# Antibody variants against a Clostridium DUF1659 protein

The target was a DUF1659 domain-containing protein from Clostridium: MAITRIQTGCTLAIEVQKGEDKLGDPIYTKKNFSSVNPKRTPEEVFEVAQAFEKIFANDCKNYFITDISKLMQEED

The starting antibody Fv, numbered sequentially along each chain, was: VH: QVQLVQSGAEVKKPGASVKVSCKASGYTSTAYADNWVRQAPGQGLEWMGLILPHFGLTNYAQKLQGRVTMTTDTSTSTAYMELRSLRSDDTAVYYCARIEDPTGLRYWGQGTLVTVSS VL: DIQMTQSPSSLSASVGDRVTITCKASQNINSYLGWYQQKPGKAPKRLIYSASSLESGVPSRFSGSGSGTEFTLTISNLQPEDFATYYCQQYMDFPFTFGQGTKLEIK

The two are predicted to dock like this:
Amino acid sequence: MAITRIQTGCTLAIEVQKGEDKLGDPIYTKKNFSSVNPKRTPEEVFEVAQAFEKIFANDCKNYFITDISKLMQEED
Amino acid sequence: QVQLVQSGAEVKKPGASVKVSCKASGYTSTAYADNWVRQAPGQGLEWMGLILPHFGLTNYAQKLQGRVTMTTDTSTSTAYMELRSLRSDDTAVYYCARIEDPTGLRYWGQGTLVTVSS
Amino acid sequence: DIQMTQSPSSLSASVGDRVTITCKASQNINSYLGWYQQKPGKAPKRLIYSASSLESGVPSRFSGSGSGTEFTLTISNLQPEDFATYYCQQYMDFPFTFGQGTKLEIK
């Protein structure tokens, strides 16, 4: 009896600066995108970030990949 | 110069789905986003979401999350917006609009009227 | 979400007049604001981008100003073809939101 991990979702979040607080410290927000190909390399994710900045002129700080997987018991 | 040409008007019953197409012609780059905006009769403009076609990434307005799917066929330069579980208040003109740089929505399709009635 | 509030909702003016439409954002949007003109049965047409930059082919009697949270569209020497509905839109943050519109009618 084997247990497998089946990936069911992948999202990209791009953290961007939205402004500053009263003390001059950056305020960040996350821009979320669904349907990320889970096999994307760090280089491909960086290409997305460059396109995002070119299209929207937001300063990106961090990029987050969230993978969600289902654990399943295989049929024998 | 980019031109966006949309599919024709549709009449649907409540509970059905509609899929509107938006074909781009003219020069295009790989760094762009196609937006969908709708306008109910006599009302203002409502942003529905966008897709980055080259990457397949989407962001949907929270109100429509779960009912809308935006896709592209890059081989035909065509974007699609599918809205499911239609209600009478989904009756609107649906526009595609394109961003190619940080100046906002520059190119607009001609609009597609979708009427949802019993 | 960033709310965009236009004022007035409608106004009447005569050919040759100068009119002013304002748009207020609920949060700082820097200069990520566009102004759009829409005539009945037609798609919106961009007039102004980046708060104050005039779109190619748009007459210079249209001008935009403001930054941060308050923005103004001014139409000088009003012409018959300028009677339409005008929308502001922010593109700083998702969802990209529009003002409710300002209907400009002939007096």

All structures and binding outcomes described here came from computational prediction, and none was measured.

## Step 1: light-chain D93S

Light-chain D93, in CDR-L3, formed salt bridges with target K18 and K31. Replacing it with serine left predicted affinity about the same, and the starting design remained the parent. S93 only grazed K31, so those salt bridges apparently contributed little, as is common when charges are exposed to water.

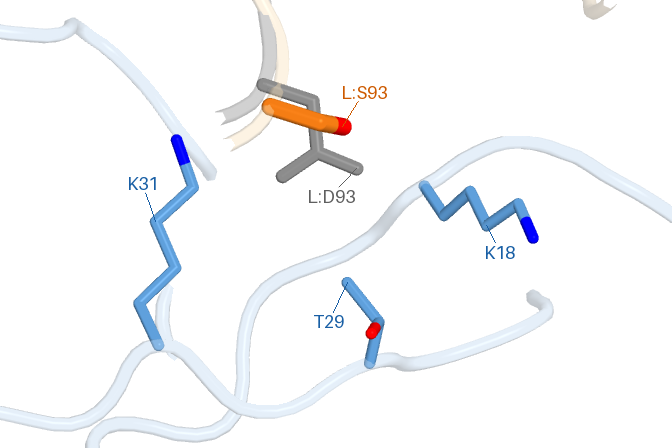
Light-chain D93S near target K18, T29 and K31, with the old side chain gray, the new one orange and the target's residues blue. Throughout, dashed lines are the polar contacts of just the one model drawn; the text counts only contacts that most of the models share.

## Step 2: heavy-chain L52V, I99Y and D101I

Heavy-chain L52, in CDR-H2, lay against target F33. In CDR-H3, I99 rested on target I55 and F56, while D101 brushed K54 and I55. The variant came out far behind in the prediction and was dropped. It had no reliable pose, so the contacts could not explain the loss.

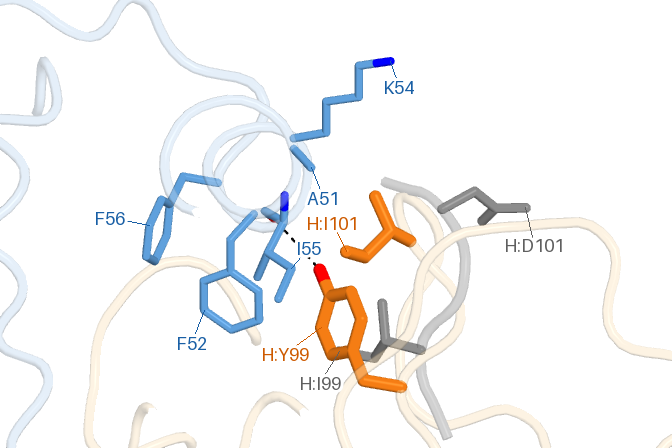
Heavy-chain D101I and I99Y beside target A51, F52, K54, I55 and F56.

## Step 3: heavy-chain L57Y

Heavy-chain L57, in CDR-H2, sat among target F33, V36 and V48. With tyrosine there, predicted affinity was higher, and this became the parent.

Y57 met target V36 and F52 and hydrogen-bonded to the S34 backbone. The pose shifted, bringing heavy-chain A33 onto target F56 and heavy-chain L52 onto I55 and F56, while heavy-chain T58 and N59 and light-chain Q27 lost hydrogen bonds. Tyrosine probably suited the site because its ring could cover hydrophobic residues while its hydroxyl reached the backbone.

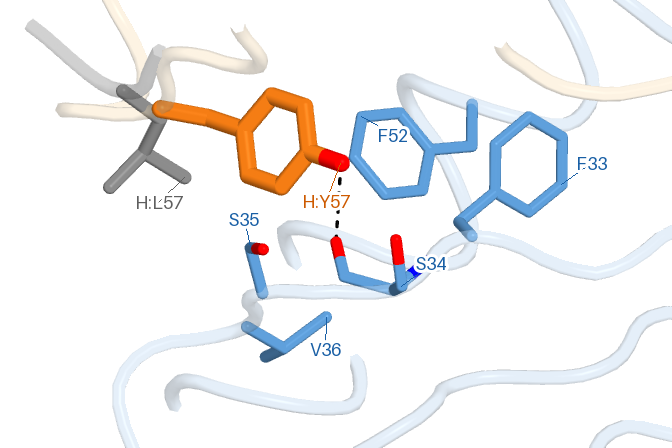
Heavy-chain L57Y among target F33, S34, V36 and F52, with the old binder overlaid on the new pose.

## Step 4: heavy-chain T30G and G56W, light-chain F94L

Heavy-chain T30 and G56 had no lasting target contact, and light-chain F94 leaned on target F33 and F56. This combination came out ahead in the prediction and was carried forward.

Light-chain L94 kept F33 and made a backbone-to-backbone hydrogen bond with target N32, perhaps because a smaller side chain allowed a closer approach. Heavy-chain W56 just reached target R40, G30 remained free, and F55 gained contact with target E47. The benefit could not be assigned to any one replacement.

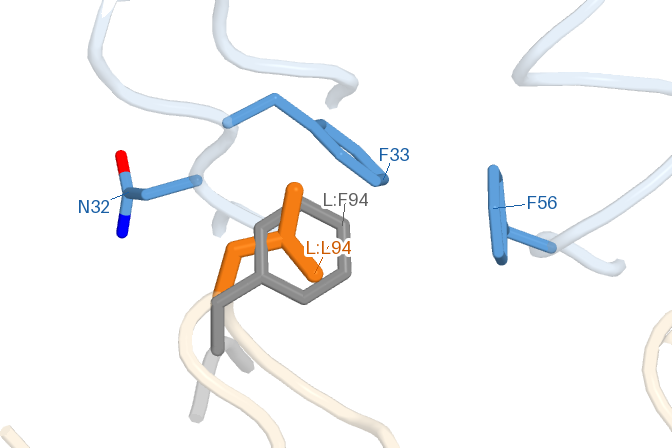
Light-chain F94L next to target N32, F33 and F56.

## Step 5: light-chain N30Q

Light-chain N30, in CDR-L1, hydrogen-bonded to the backbone of target Q17 and lay against K18. Glutamine lowered predicted affinity and was not kept. Q30 only skimmed both residues, suggesting that the extra methylene carried the amide out of hydrogen-bonding position.

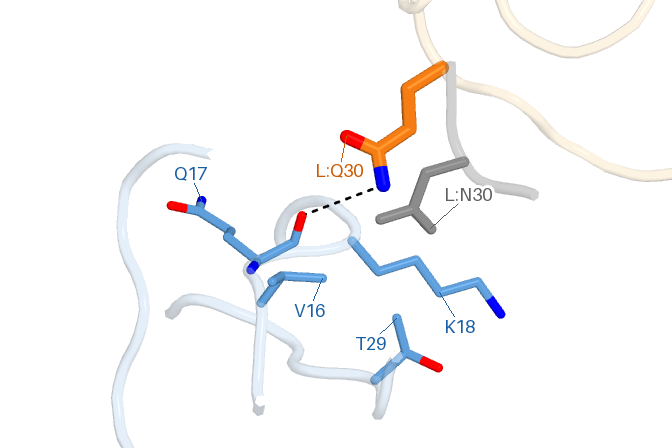
Light-chain N30Q alongside target V16, Q17, K18 and T29.

## Step 6: heavy-chain W56H and I99Y, light-chain N30G and D93E

Heavy-chain W56 grazed target R40, and heavy-chain I99 contacted I55 and F56. Light-chain N30 held target Q17 and K18, while light-chain D93 now hydrogen-bonded to N32. The set was expected to hurt badly, and the parent stayed. No dependable pose emerged. I99Y was shared with step 2, which made it a suspect, although it was never tested alone.

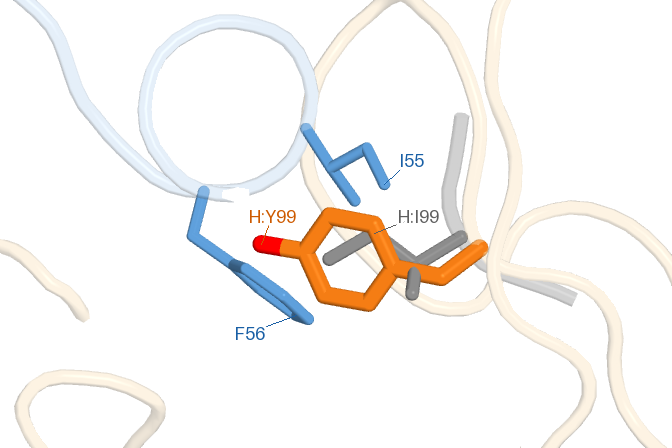
Heavy-chain I99Y by target I55 and F56, with the variant overlaid on the parent's pose.

## Step 7: light-chain M92D

Light-chain M92, in CDR-L3, lay along target K31 and hydrogen-bonded to it through its own backbone. The aspartate variant came out behind in the prediction and was set aside.

D92 kept that bond and added a salt bridge to K31, but light-chain Y91 and D93 lost hydrogen bonds to target K31 and the N32 backbone, respectively. In this setting, the charge pair apparently did not repay the lost packing and the disturbed neighbors.

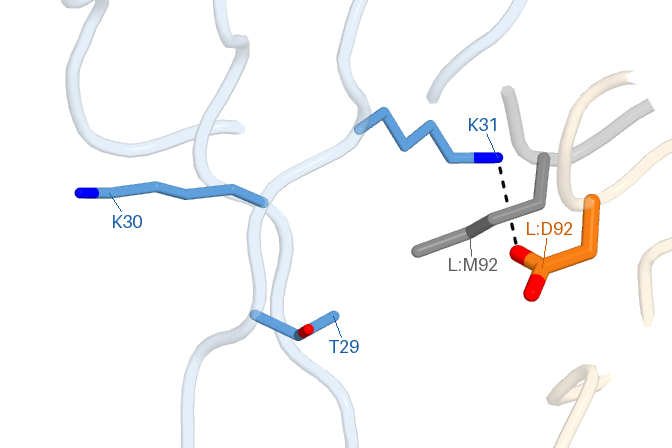
Light-chain M92D with target T29, K30 and K31.

## Step 8: heavy-chain D101L, light-chain M92H and D93Q

Heavy-chain D101 lightly touched target K54 and I55, while light-chain M92 and D93 engaged target K31 and N32. Predicted affinity was far lower, so the parent was retained. The complex could not be modelled with confidence, leaving the cause open.

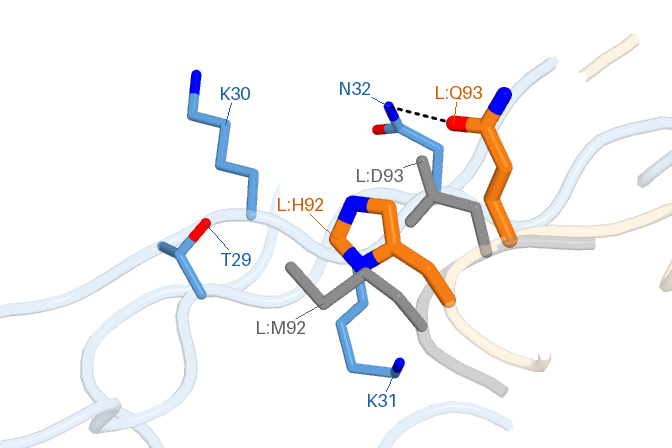
Light-chain M92H and D93Q facing target T29, K30, K31 and N32.

## Step 9: heavy-chain Y57F and G104K, light-chain N30G

Heavy-chain Y57 joined the target S34 backbone to a patch formed by V36 and F52, and heavy-chain G104 had no steady contact. Light-chain N30 touched target Q17 and K18. Together the replacements fell far behind in the prediction and were discarded.

Heavy-chain F57 still contacted target F52, along with V48, but had no hydroxyl for S34. Light-chain G30 lost the Q17 bond, and heavy-chain K104 found no partner. Either missing bond to the target backbone could have contributed.

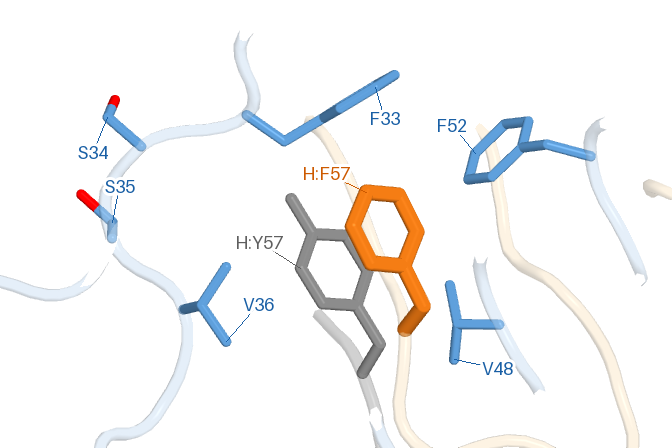
Heavy-chain Y57F amid target F33, S34, V36, V48 and F52.

## Step 10: light-chain M92N

Light-chain M92, with its packing and backbone bond to target K31, was changed to asparagine. This was expected to hurt greatly and was not adopted.

N92 retained only the backbone bond. Light-chain N30 also lost its bond to target Q17, and light-chain Y32 left target A57. Asparagine offered neither methionine's nonpolar length nor aspartate's charge, which may explain why it cost more than D92.

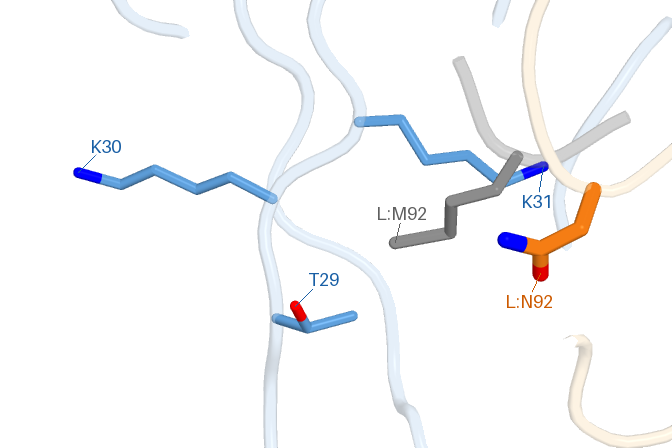
Light-chain M92N close to target T29, K30 and K31.

## Step 11: heavy-chain D101W, light-chain D93S and F96M

Heavy-chain D101 skirted target K54 and I55, light-chain D93 bonded to target N32, and light-chain F96 rested on target F56. The prediction put the variant far behind, without a trustworthy pose to explain why, and the parent stood. D93S had been neutral in step 1, but D93 had different partners then.

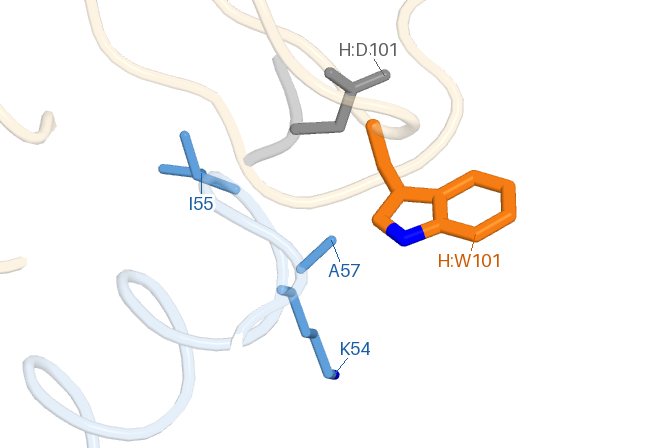
Heavy-chain D101W near target K54, I55 and A57.

## Step 12: heavy-chain G30T, W56G and Y57L, light-chain M92N

Heavy-chain G30 was free, W56 brushed target R40, and Y57 engaged target S34, V36 and F52. All reverted to their starting residues, while light-chain M92, on target K31, became asparagine. Predicted affinity dropped sharply, and the variant was abandoned.

The pose shifted, and heavy-chain L57 returned to target F33, V36 and V48 without the S34 bond. Light-chain N92 scarcely reached K31. Since M92N had been costly alone, the reversions could not take all the blame.

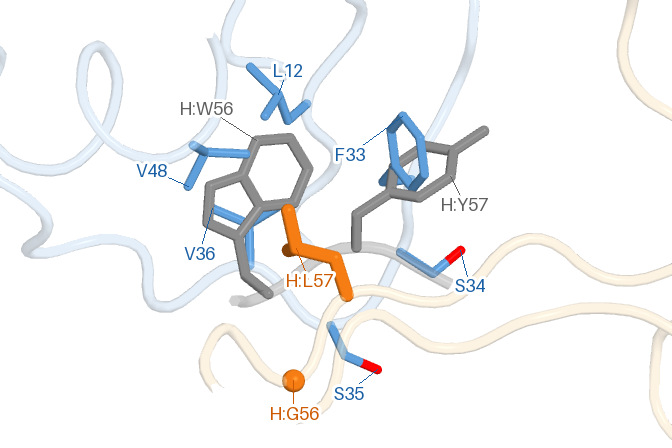
Heavy-chain Y57L and W56G near target F33, S34, S35, V36 and V48, with the old binder overlaid on the new pose.

## Step 13: heavy-chain F55D and Y57V, light-chain Y32N

Heavy-chain F55 covered target E47, V48 and A51, with heavy-chain Y57 at S34, V36 and F52. Light-chain Y32 touched target K31 and A57 and bonded to the N58 backbone. The variant finished far behind in the prediction and went no further.

In a shifted pose, heavy-chain D55 formed a salt bridge with target R40, heavy-chain V57 contacted target F33 and V48, and light-chain N32 hardly reached A57. The new charge pair probably could not offset the loss of so much aromatic surface.

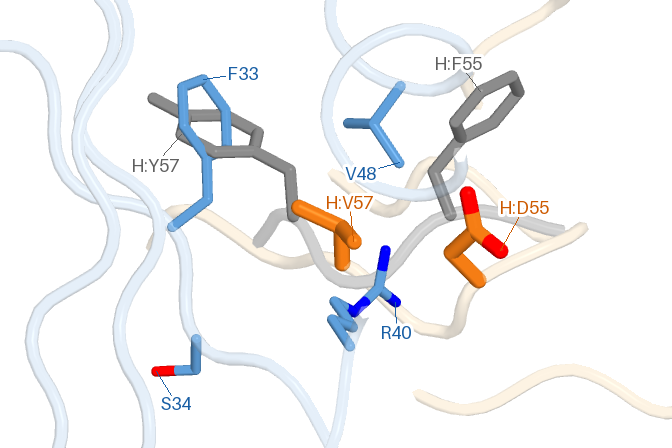
Heavy-chain Y57V and F55D with target F33, S34, R40 and V48, the old binder overlaid on the new pose.

## Step 14: heavy-chain A31M, A33V and W56Y, light-chain D93Q

In CDR-H1, heavy-chain A31 sat on target I55 and A33 grazed I55 and F56. Heavy-chain W56 brushed target R40, and light-chain D93 bonded to target N32. Predicted affinity was much lower, and the parent was unchanged. Enlarging both alanines may have crowded the target helix, but the pose was too uncertain to tell.

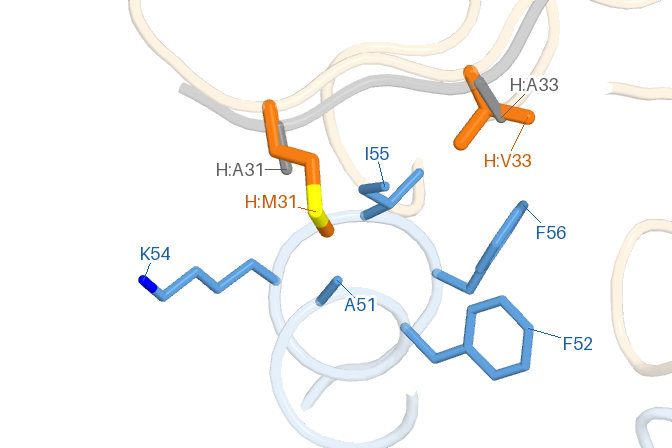
Heavy-chain A31M and A33V by target A51, K54, I55 and F56, with the variant overlaid on the parent's pose.

## Step 15: heavy-chain A31V, Y32L and T58G, light-chain M92D

Heavy-chain A31 contacted target I55, while heavy-chain Y32 and T58 only skimmed I55 and S35, respectively. Light-chain M92 lay along target K31. This set came out ahead in the prediction and became the parent.

Heavy-chain L32 settled against target K54 and I55, while V31 and G58 made no steady contact. Light-chain D92 now formed salt bridges with both target K18 and K31. Heavy-chain L50 gained target F52, Y57 gained target F33, and N59 lost its bonds to S34. Because M92D alone had been expected to hurt, the gain presumably depended on its companions, which may have positioned the aspartate between the lysines.

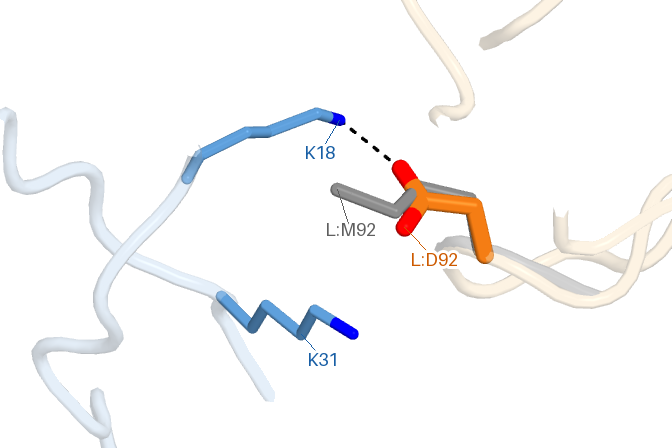
Light-chain M92D with target K18 and K31, the old binder overlaid on the new pose.

## Step 16: heavy-chain F55Y and N59D, light-chain Y32L and L94I

Heavy-chain F55 lay on target E47 and A51, and heavy-chain N59 brushed F33 and S34. Light-chain Y32 bonded to the target F56 backbone, and light-chain L94 touched F33, F52 and F56. The replacements were expected to hurt severely and were not kept.

Heavy-chain Y55 preserved its contacts, and heavy-chain D59 bonded to target S35. However, light-chain L32 lost the backbone bond and I94 retained only target F33, making the light-chain replacements the likelier cause.

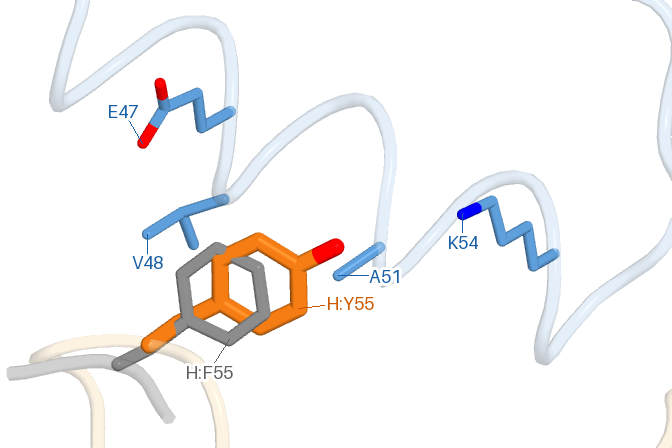
Heavy-chain F55Y against target E47, V48, A51 and K54.

## Step 17: heavy-chain L50Y, F55T, Y57K and P102H

Heavy-chain L50 touched target F52, F55 touched E47 and A51, and P102 touched A57. Heavy-chain Y57 spanned target F33, V36, V48 and F52 and bonded to S34. Predicted affinity fell a long way, and the parent stayed. No credible pose remained to interpret, though a lysine would be expected to suit that hydrophobic site poorly.

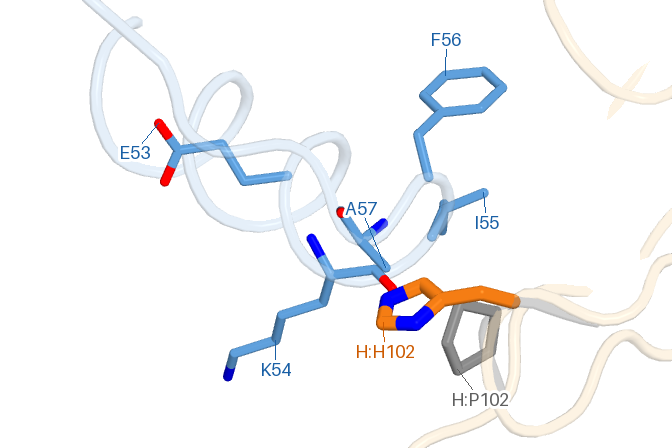
Heavy-chain P102H near target K54, I55, F56 and A57, with the variant overlaid on the parent's pose.

## The resulting design and the target's preferences

The best design came from step 15. It carried heavy-chain T30G, A31V, Y32L, G56W, L57Y and T58G with light-chain M92D and F94L, and came out far ahead of the start in the prediction, with a moderately confident interface.

Its sequence was: VH: QVQLVQSGAEVKKPGASVKVSCKASGYTSGVLADNWVRQAPGQGLEWMGLILPHFWYGNYAQKLQGRVTMTTDTSTSTAYMELRSLRSDDTAVYYCARIEDPTGLRYWGQGTLVTVSS VL: DIQMTQSPSSLSASVGDRVTITCKASQNINSYLGWYQQKPGKAPKRLIYSASSLESGVPSRFSGSGSGTEFTLTISNLQPEDFATYYCQQYDDLPFTFGQGTKLEIK

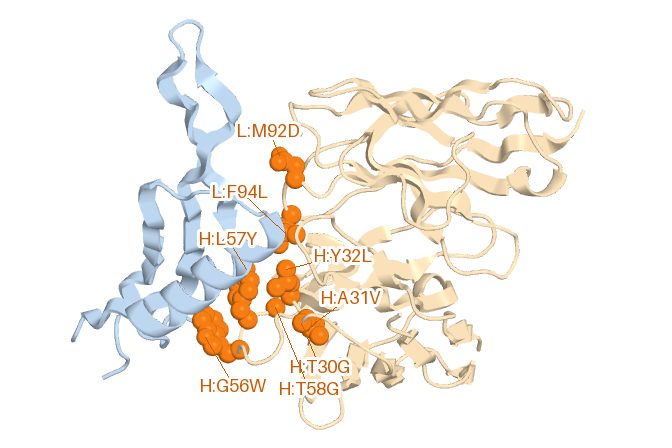
The whole final complex, with the target pale blue, the binder pale orange and side chains that differ from the start as orange spheres.

The predictions favored hydrophobic coverage of target F33, V36, V48, F52 and F56. Tyrosine at heavy-chain 57 had the clearest support, combining that coverage with a bond to the target S34 backbone. Leucines at heavy-chain 50 and 52 and light-chain 94, with light-chain F96, completed the core. Around it, heavy-chain F55 covered target E47 and A51, heavy-chain L32 met K54 and I55, and heavy-chain W56 now spread across V36, N37, R40, E44, V45 and V48.

At the polar edge, the predictions favored asparagine over glutamine at light-chain 30, and kept light-chain Y32 bonded to the target backbone. Light-chain 92 was best served by methionine against target K31, or by aspartate in the setting where it also reached K18.

They disfavored asparagine at light-chain 92 and giving up packing for a lone salt bridge. Variants that removed heavy-chain Y57, or put tyrosine at heavy-chain 99 or a hydrophobic residue at 101, also fared poorly, though always alongside other replacements.